A bulky tryptophan on a helix is the most distinctive residue of the site on this target, a response regulatory domain-containing protein. The binder is an antibody Fv, numbered sequentially along each chain. Nothing here has been measured: every structure and every effect on binding is a model's prediction.

Target: MTQKHSKLRVLVAGPPHVQAEFQRQVADLHAAFLFVCRTSDLSQLVRNQELVHVVVLPAALQKVGWWGLWNEICLLNPRPALLVYTHTASFQLWSSVLESGGYDVIVEPFTDEELQGAVLRAARSLEDESQDEFRDFLDE

Starting design: VH: EVQLVESGGGLVQPGGSLRLSCAASGYTFSDSSYHWVRQAPGKGLEWIGGIYPKNGKTIFSPKFKGRFTISADTSKNTAYLQMNSLRAEDTAVYYCARLAVKSAFGYWGQGTLVTVSS VL: DIQMTQSPSSLSASVGDRVTITCRASSSDVDIRVHWYQQKPGKAPKLLIYSASNLQSGVPSRFSGSRSGTDFTLTISSLQPEDFATYYCQQTLNTVTFGQGTKVEIK

Structure prediction before any mutation:
């Protein structure tokens, strides 16, 4: 069985309503979702070396700040693109995410088309890391 | 080292438009954000907004949201400030600054003067 | 928006004097970041202190910063002739806001 095209794999951390909104908005991408509500589930994914192209983190999960979660996720190879979501945008959050190599910050409540666009743009940022299978997916 | 050079300032009539440029060198352009700060003659510093060129996202001071447009061209390592419907109150030196650690503005250009006068 | 109220608006001091400039933030958020800049006439601002108390590389050790509650302080321990300038504080928590500036004149 030959597989020359990789599905986009999106990890979403957060409560069920956030997970549902990502499923609803990103459905047309035919992405494979990995959903977690707990930091221990995230750690397990990292230990298993799960393939993740885009990771979506809340500003905090179970009182662990996004940057601590991100430091752990950076142990994945290749490193995924990072999106952080929050209820209130701030310059400090925005600048801190970008300084850490993250891609963007998204503010709740999400608009109807915002999440698909954010995921696509984040995934496309990986093109400079020479992932030919992934690039073929994005060009379609 | 890191260098930022603003250009495009000059004399313009009220109601006119100008596009300012901030050319960056010395670091990878898309690894940081670039910000516009203005200073009217004899006045203090006023942040307008900024852009992160990697994703094109902008952020603005509430005062300037909707008034000006910020963009970037990564192929030219250049950020832009588009100003339309200029008024006399927009007369200022316009600086470009690059973010450094802990959100400080670590690198500044020398500024470009915009004068709005008939 | 967080407002930064800077004082004094100007001061005169002699070479060798200790100079203190204060900014008060309108927010007590512990995560607020405040930075200090020096601007000489006709020049761009220059970063001196970031995150309240960290000295920027290449800045003389006579400059220091501190925080007490909502008050942020820039201190010049022994004023030099080249320290004639206007000094600005800046907060970068929710948006970016500068203080009004303090002009330091050297006699």
């Amino acid at each position: 069985m030959t597989q020359k095209h990789s599905k986009l794999r999106v990890l979403v951390a957060g409560p069920p309503h956030v997970q549902a909104e990502f499923q609803r908005q990103v459905a047309d991408l035919h992405a494979a979702f990995l959903f977690v509500c707990r930091t221990s589930d995230l750690s397990q994914l990292v230990r298993n070396q799960e393939l993740v192209h885009v990771v979506v983190l809340p500003a905090a999960l179970q009182k662990v700040g996004w940057w601590g979660l991100w430091n752990e996720i950076c142990l994945l190879n290749p490193r995924p693109a990072l999106l952080v979501y929050t209820h209130t945008a701030s310059f400090q959050l925005w600048s801190s995410v970008l300084e850490s190599g993250g891609y963007d910050v998204i503010v709740e409540p999400f608009t109807d088309e915002e999440l698909q666009g954010a995921v696509l743009r984040a995934a496309r940022s990986l093109e400079d890391e020479s992932q030919d299978e992934f690039r073929d997916f994005l060009d379609e | 080292e890191v260098q930022l050079v603003e250009s495009g300032g000059g004399l313009v009539q009220p109601g006119g438009s100008l596009r300012l440029s901030c050319a960056a060198s010395g670091y990878t352009f898309s690894d940081s954000s670039y910000h516009w700060v203005r200073q009217a003659p004899g006045k203090g510093l006023e942040w307008i907004g900024g852009i992160y060129p990697k994703n094109g996202k902008t952020i603005f001071s509430p005062k300037f949201k909707g008034r000006f447009t910020i963009s970037a061209d990564t192929s030219k390592n250049t950020a832009y400030l588009q100003m339309n419907s200029l008024r006399a109150e927009d007369t200022a030196v316009y600086y470009c600054a690059r973010l450094a650690v802990k959100s400080a503005f670590g690198y500044w250009g020398q500024g470009t003067l915009v004068t709005v006068s008939s | 928006d967080i407002q930064m109220t800077q004082s004094p608006s100007s001061l005169s001091a002699s070479v060798g004097d200790r100079v203190t400039i204060t900014c008060r933030a309108s927010s007590s958020d512990v995560d607020i970041r405040v930075h200090w800049y020096q601007q000489k006439p006709g020049k761009a601002p220059k970063l001196l202190i970031y995150s309240a108390s960290n000295l920027q590389s290449g800045v003389p050790s006579r400059f220091s910063g501190s925080r007490s509650g909502t008050d942020f302080t820039l201190t010049i321990s022994s004023l030099q002739p080249e320290d004639f300038a206007t000094y600005y504080c800046q907060q970068t928590l929710n948006t970016v806001t500068f203080g009004q500036g303090t002009k330091v004149e050297i006699k």

## Candidate 1

Problem: The starting design has no reliable placement on the target, so its contacts are unknown. What would you expect from heavy-chain I51F, in CDR-H2?

Solution: Expect roughly unchanged binding. The placement remains uncertain, and the starting design stays the current lead.

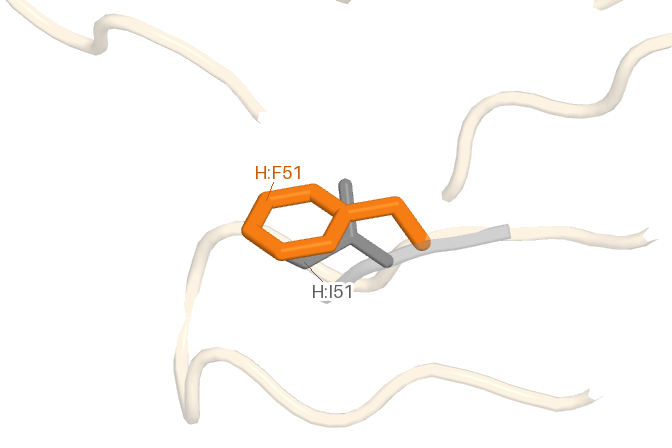
Heavy-chain I51F, with the old side chain gray and the new one orange; target residues, blue in close-ups, are too distant to appear. In every panel, a dashed line is a polar contact in that particular model; the text counts only contacts that most of the models share.

## Candidate 2

Problem: With contacts still unknown, is the binder predicted to bind better with heavy-chain S33P in CDR-H1, plus K54R and I59V in CDR-H2?

Solution: No, it is predicted to bind worse. Neither version settles on the target, so contacts offer no explanation.

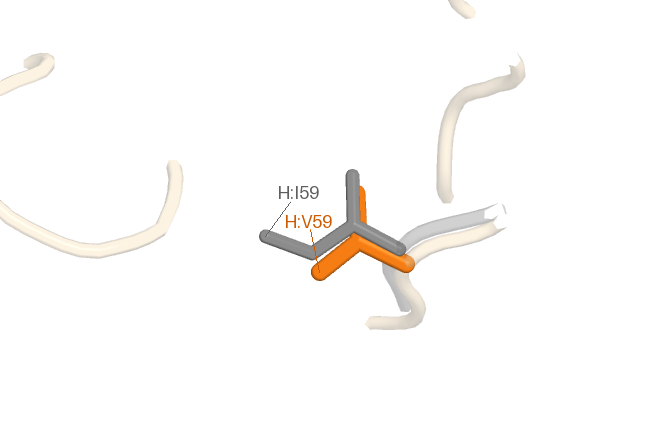
Heavy-chain I59V, with the old binder laid onto the new pose and no target residue near enough to draw.

## Candidate 3

Problem: Heavy-chain S33 has no established partner. Is S33T alone an upgrade over the current lead?

Solution: Yes, a large predicted upgrade, and it becomes the current lead. The binder now takes a definite position, with heavy-chain T33 against target W94. Threonine keeps serine's hydroxyl and adds a methyl group, which probably offers the tryptophan ring more nonpolar surface.

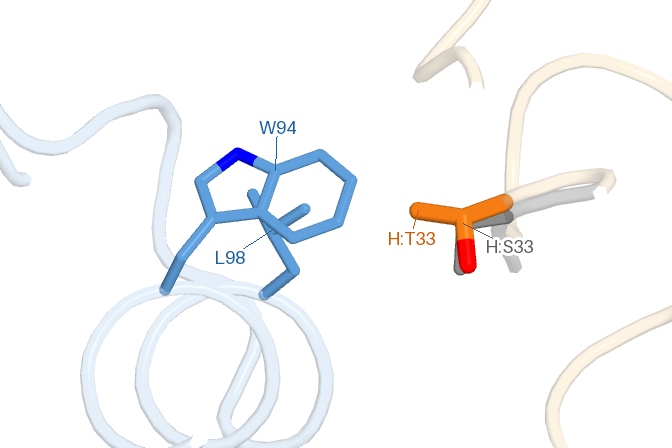
Heavy-chain S33T, with target W94 and L98.

## Candidate 4

Problem: What would you expect from heavy-chain I51L and L99I with light-chain T95S? Heavy-chain I51 grazes target W94, heavy-chain L99 in CDR-H3 rests against target F91 and S95, and light-chain T95 skims F91.

Solution: Expect weaker binding; the current lead stays. Heavy-chain I99 meets target F91 and E99, heavy-chain F105 gains contact with F91, and both marginal contacts persist. These shifts do not clearly explain the loss.

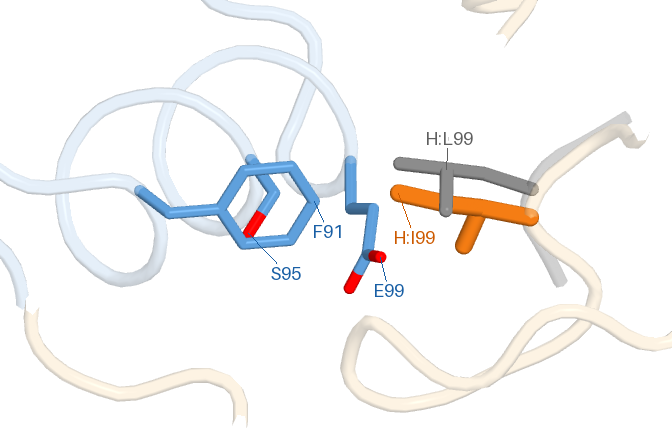
Heavy-chain L99I, with target F91, S95 and E99.

## Candidate 5

Problem: Is the binder expected to bind better with heavy-chain V101D and K102E plus light-chain N94R? Heavy-chain V101 brushes target E99, to which the heavy-chain K102 backbone hydrogen-bonds. Light-chain N94 bonds to target F91, backbone to backbone.

Solution: No, predicted binding is far worse. Light-chain R94 keeps its backbone bond, while heavy-chain D101 and E102 only graze target E99. Two new acids near a glutamate may be repelled, though no single replacement can be blamed.

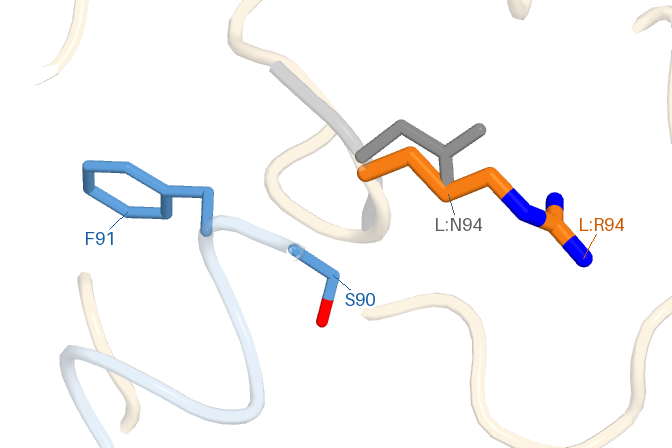
Light-chain N94R, with target S90 and F91.

## Candidate 6

Problem: Is heavy-chain T33I with N55Q and L99F an upgrade? On that chain, T33 contacts target W94, N55 lies against target Y103 and hydrogen-bonds to its backbone, and L99 meets target F91 and S95.

Solution: No, it is a large predicted downgrade, and the binder loses its definite placement. All three side chains grow, so crowding is plausible, but their effects cannot be separated.

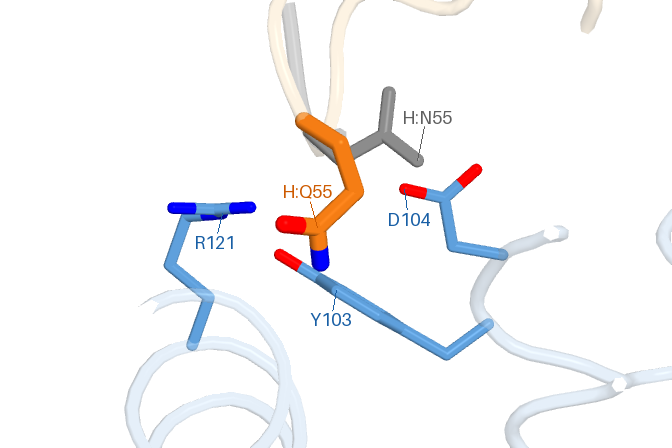
Heavy-chain N55Q laid onto the earlier pose, with target Y103, D104 and R121.

## Candidate 7

Problem: What would you expect from heavy-chain L99I and K102D with light-chain T95S? Heavy-chain L99 contacts target F91 and S95, the heavy-chain K102 backbone bonds to target E99, and light-chain T95 skims F91.

Solution: Expect stronger binding; all three replacements enter the current lead. Heavy-chain I99 rests against target E99, heavy-chain D102 grazes target Q92, and light-chain S95 still skims F91. Heavy-chain T33 gains contact with target L98 and hydrogen bonds to E99, while light-chain D31 loses a bond to Q92 and light-chain L93 its packing there.

Candidate 4 shares two of these replacements, so the difference presumably comes from adding K102D, omitting I51L, or both.

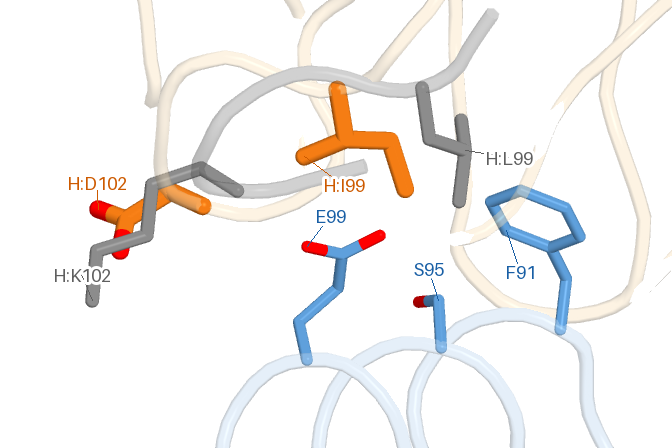
Heavy-chain L99I and K102D, with target F91, S95 and E99.

## Candidate 8

Problem: Heavy-chain I99 sits against target E99. Is the binder predicted to bind better with I99N?

Solution: No, it is predicted to bind far worse, with no dependable placement. Asparagine is similar in size but polar, so this position probably needs nonpolar surface despite the neighboring glutamate.

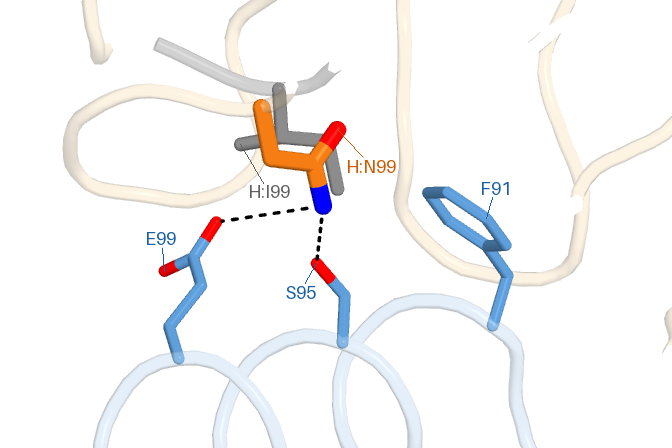
Heavy-chain I99N, with target F91, S95 and E99.

## Candidate 9

Problem: Is heavy-chain I59G with D102E and S103R an upgrade? I59 lies against target F91 and W94, D102 brushes target Q92, and S103 contacts F91 and hydrogen-bonds to Q92.

Solution: No, it is a steep computed downgrade that leaves the binder's position unresolved. Glycine removes a side chain from two aromatic rings, and arginine may not fit where serine does; either could contribute.

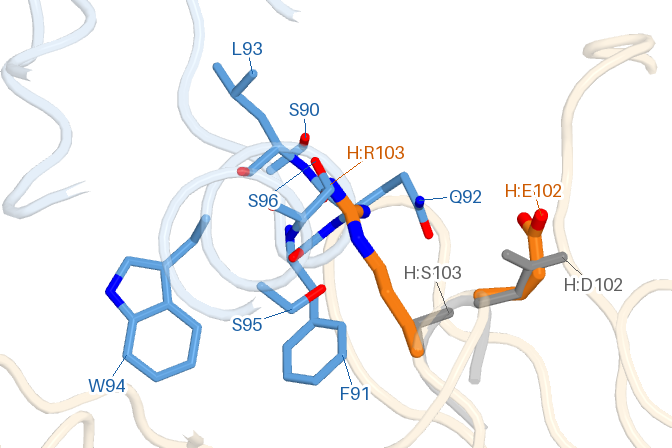
Heavy-chain S103R and D102E laid onto the earlier pose, with target residues S90 through S96.

## Candidate 10

Problem: What would you expect from heavy-chain D31Y, Y52G and N55Q? D31 skims target L98 and E99. Y52 contacts target L98 and Y103 and hydrogen-bonds to the target G102 backbone, while N55 contacts Y103 and bonds to its backbone.

Solution: Expect weaker binding. Heavy-chain Y31 and G52 make only glancing contacts, while heavy-chain Q55 lies against target L98 and Y103 and bonds to the L98 and G102 backbones. Heavy-chain K57 replaces K54 against Y103, and heavy-chain T33 gains packing with target E99. These gains may not repay the lost aromatic ring, although Y52G is not tested alone.

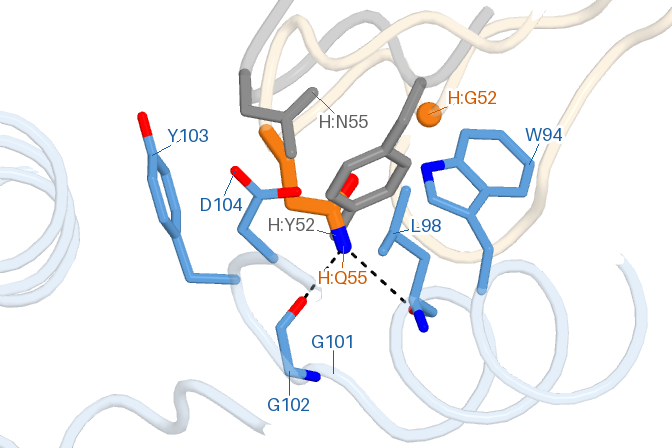
Heavy-chain N55Q and Y52G, with target residues including W94, L98, G102 and Y103.

## Candidate 11

Problem: Light-chain V96, in CDR-L3, nestles against target F91. Is the binder expected to bind better with V96R?

Solution: No, modelled binding is far worse, and no trustworthy pose remains. A long, charged side chain probably suits this nonpolar contact poorly.

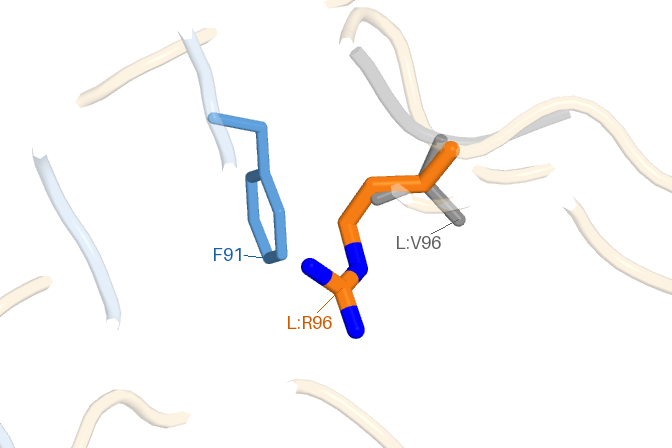
Light-chain V96R laid onto the earlier pose, with target F91.

## Candidate 12

Problem: Is heavy-chain Y52F with light-chain R33Y and S95T an upgrade over the current lead, still candidate 7? Heavy-chain Y52 contacts target L98 and Y103 and bonds to the target G102 backbone. Light-chain R33 and S95 graze target Q92 and F91, respectively.

Solution: Yes, it is a predicted upgrade and becomes the current lead. Heavy-chain F52 keeps the ring contacts without the hydrogen bond, suggesting the hydroxyl is dispensable. Light-chain Y33 settles against target Q92, whose backbone now bonds to that of light-chain T92, while heavy-chain S103 loses its bond to Q92. Light-chain T95 remains peripheral. A closer fit around Q92 may help, but the credit belongs to the set.

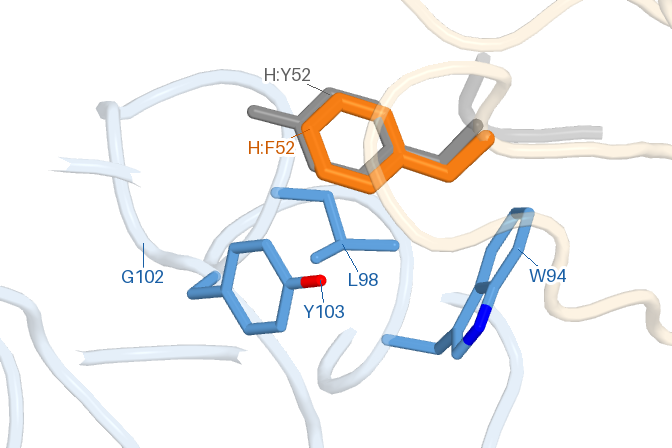
Heavy-chain Y52F, with target W94, L98, G102 and Y103.

## Candidate 13

Problem: Light-chain V96 still rests against target F91. What would you expect from V96F?

Solution: Expect far weaker binding, with no reliable placement. Phenylalanine is nonpolar yet fares badly, as arginine does, so the likely shared problem is size.

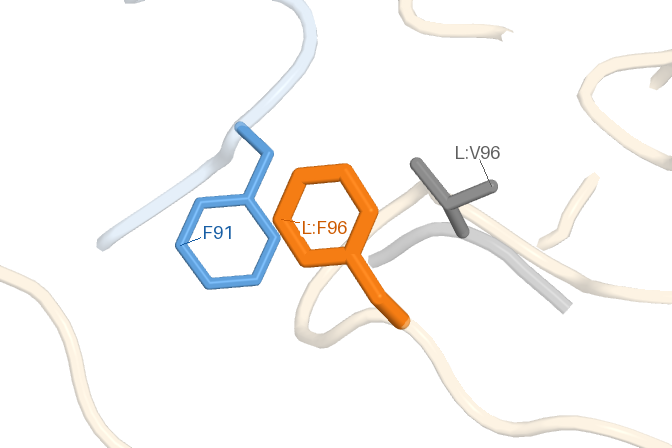
Light-chain V96F, with target F91.

## Candidate 14

Problem: The light-chain L93 backbone hydrogen-bonds to the backbones of target F91 and Q92. Is the binder predicted to bind better with L93K?

Solution: No, predicted binding is about the same, so the current lead stays. Lysine keeps those bonds, and the replacement is probably tolerated because they do not involve the side chain.

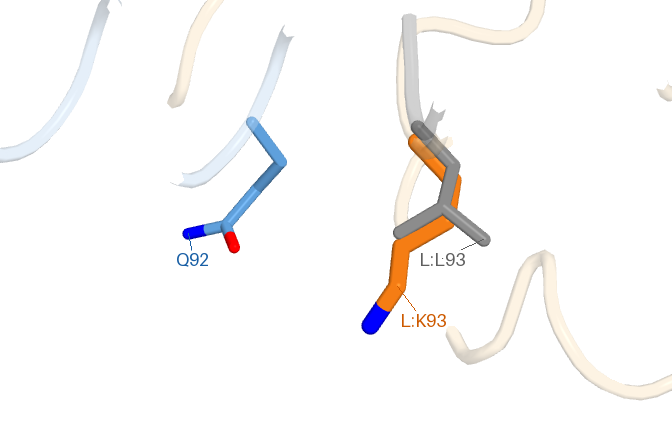
Light-chain L93K, with target Q92.

## Candidate 15

Problem: Is heavy-chain K57N and S103E, together with light-chain T95Y, an upgrade? Heavy-chain K57 forms a salt bridge with target D104, close to the like-charged target R121. Heavy-chain S103 lies against target F91, which light-chain T95 only brushes.

Solution: No, it is a predicted downgrade. Heavy-chain N57 hydrogen-bonds to D104, heavy-chain E103 contacts target F91 and Q92, and light-chain Y95 stays marginal. F91 loses its contact with heavy-chain I99 and its backbone bond with light-chain N94. The lost salt bridge or the disturbance around F91 could be responsible.

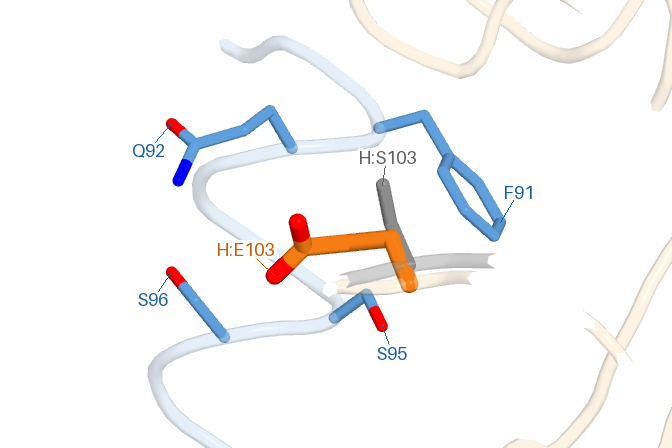
Heavy-chain S103E, with target F91, Q92, S95 and S96.

## What this target wants

The best design is candidate 12, predicted to bind far better than the start. It carries heavy-chain S33T, Y52F, L99I and K102D, plus light-chain R33Y; light-chain position 95 is back to threonine.

Final design: VH: EVQLVESGGGLVQPGGSLRLSCAASGYTFSDSTYHWVRQAPGKGLEWIGGIFPKNGKTIFSPKFKGRFTISADTSKNTAYLQMNSLRAEDTAVYYCARIAVDSAFGYWGQGTLVTVSS VL: DIQMTQSPSSLSASVGDRVTITCRASSSDVDIYVHWYQQKPGKAPKLLIYSASNLQSGVPSRFSGSRSGTDFTLTISSLQPEDFATYYCQQTLNTVTFGQGTKVEIK

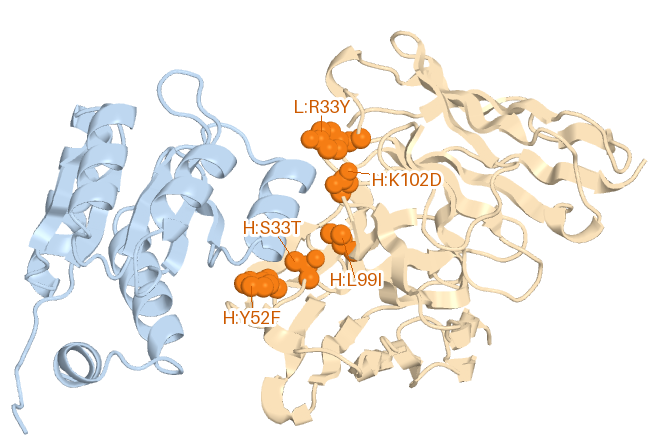
The final complex, with the target pale blue, the binder pale orange and side chains that differ from the start as orange spheres.

The predictions favor a snug, largely nonpolar pocket for target F91, lined by heavy-chain H35, W47, I59, I99, S103 and F105 and light-chain T92 and V96. Single replacements support a hydrophobic side chain at heavy-chain 99 and a compact one at light-chain 96. They also favor threonine over serine at heavy-chain 33, which meets target W94 and L98 and hydrogen-bonds to target E99.

With less certainty, since the replacements come in groups, they favor aromatic rings at heavy-chain 52, against target L98 and Y103, and at light-chain 33, against target Q92. Heavy-chain N55 and K57 supply polar partners for target Y103 and D104. Light-chain residues 92 to 94 hold target F91 and Q92 through backbone bonds, with leucine or lysine tolerated at 93.

The predictions disfavor bulk at light-chain 96 and asparagine at heavy-chain 99. They also weigh against combinations that cut heavy-chain 52 or 59 down to glycine, enlarge several contact residues at once, or put paired acids beside target E99.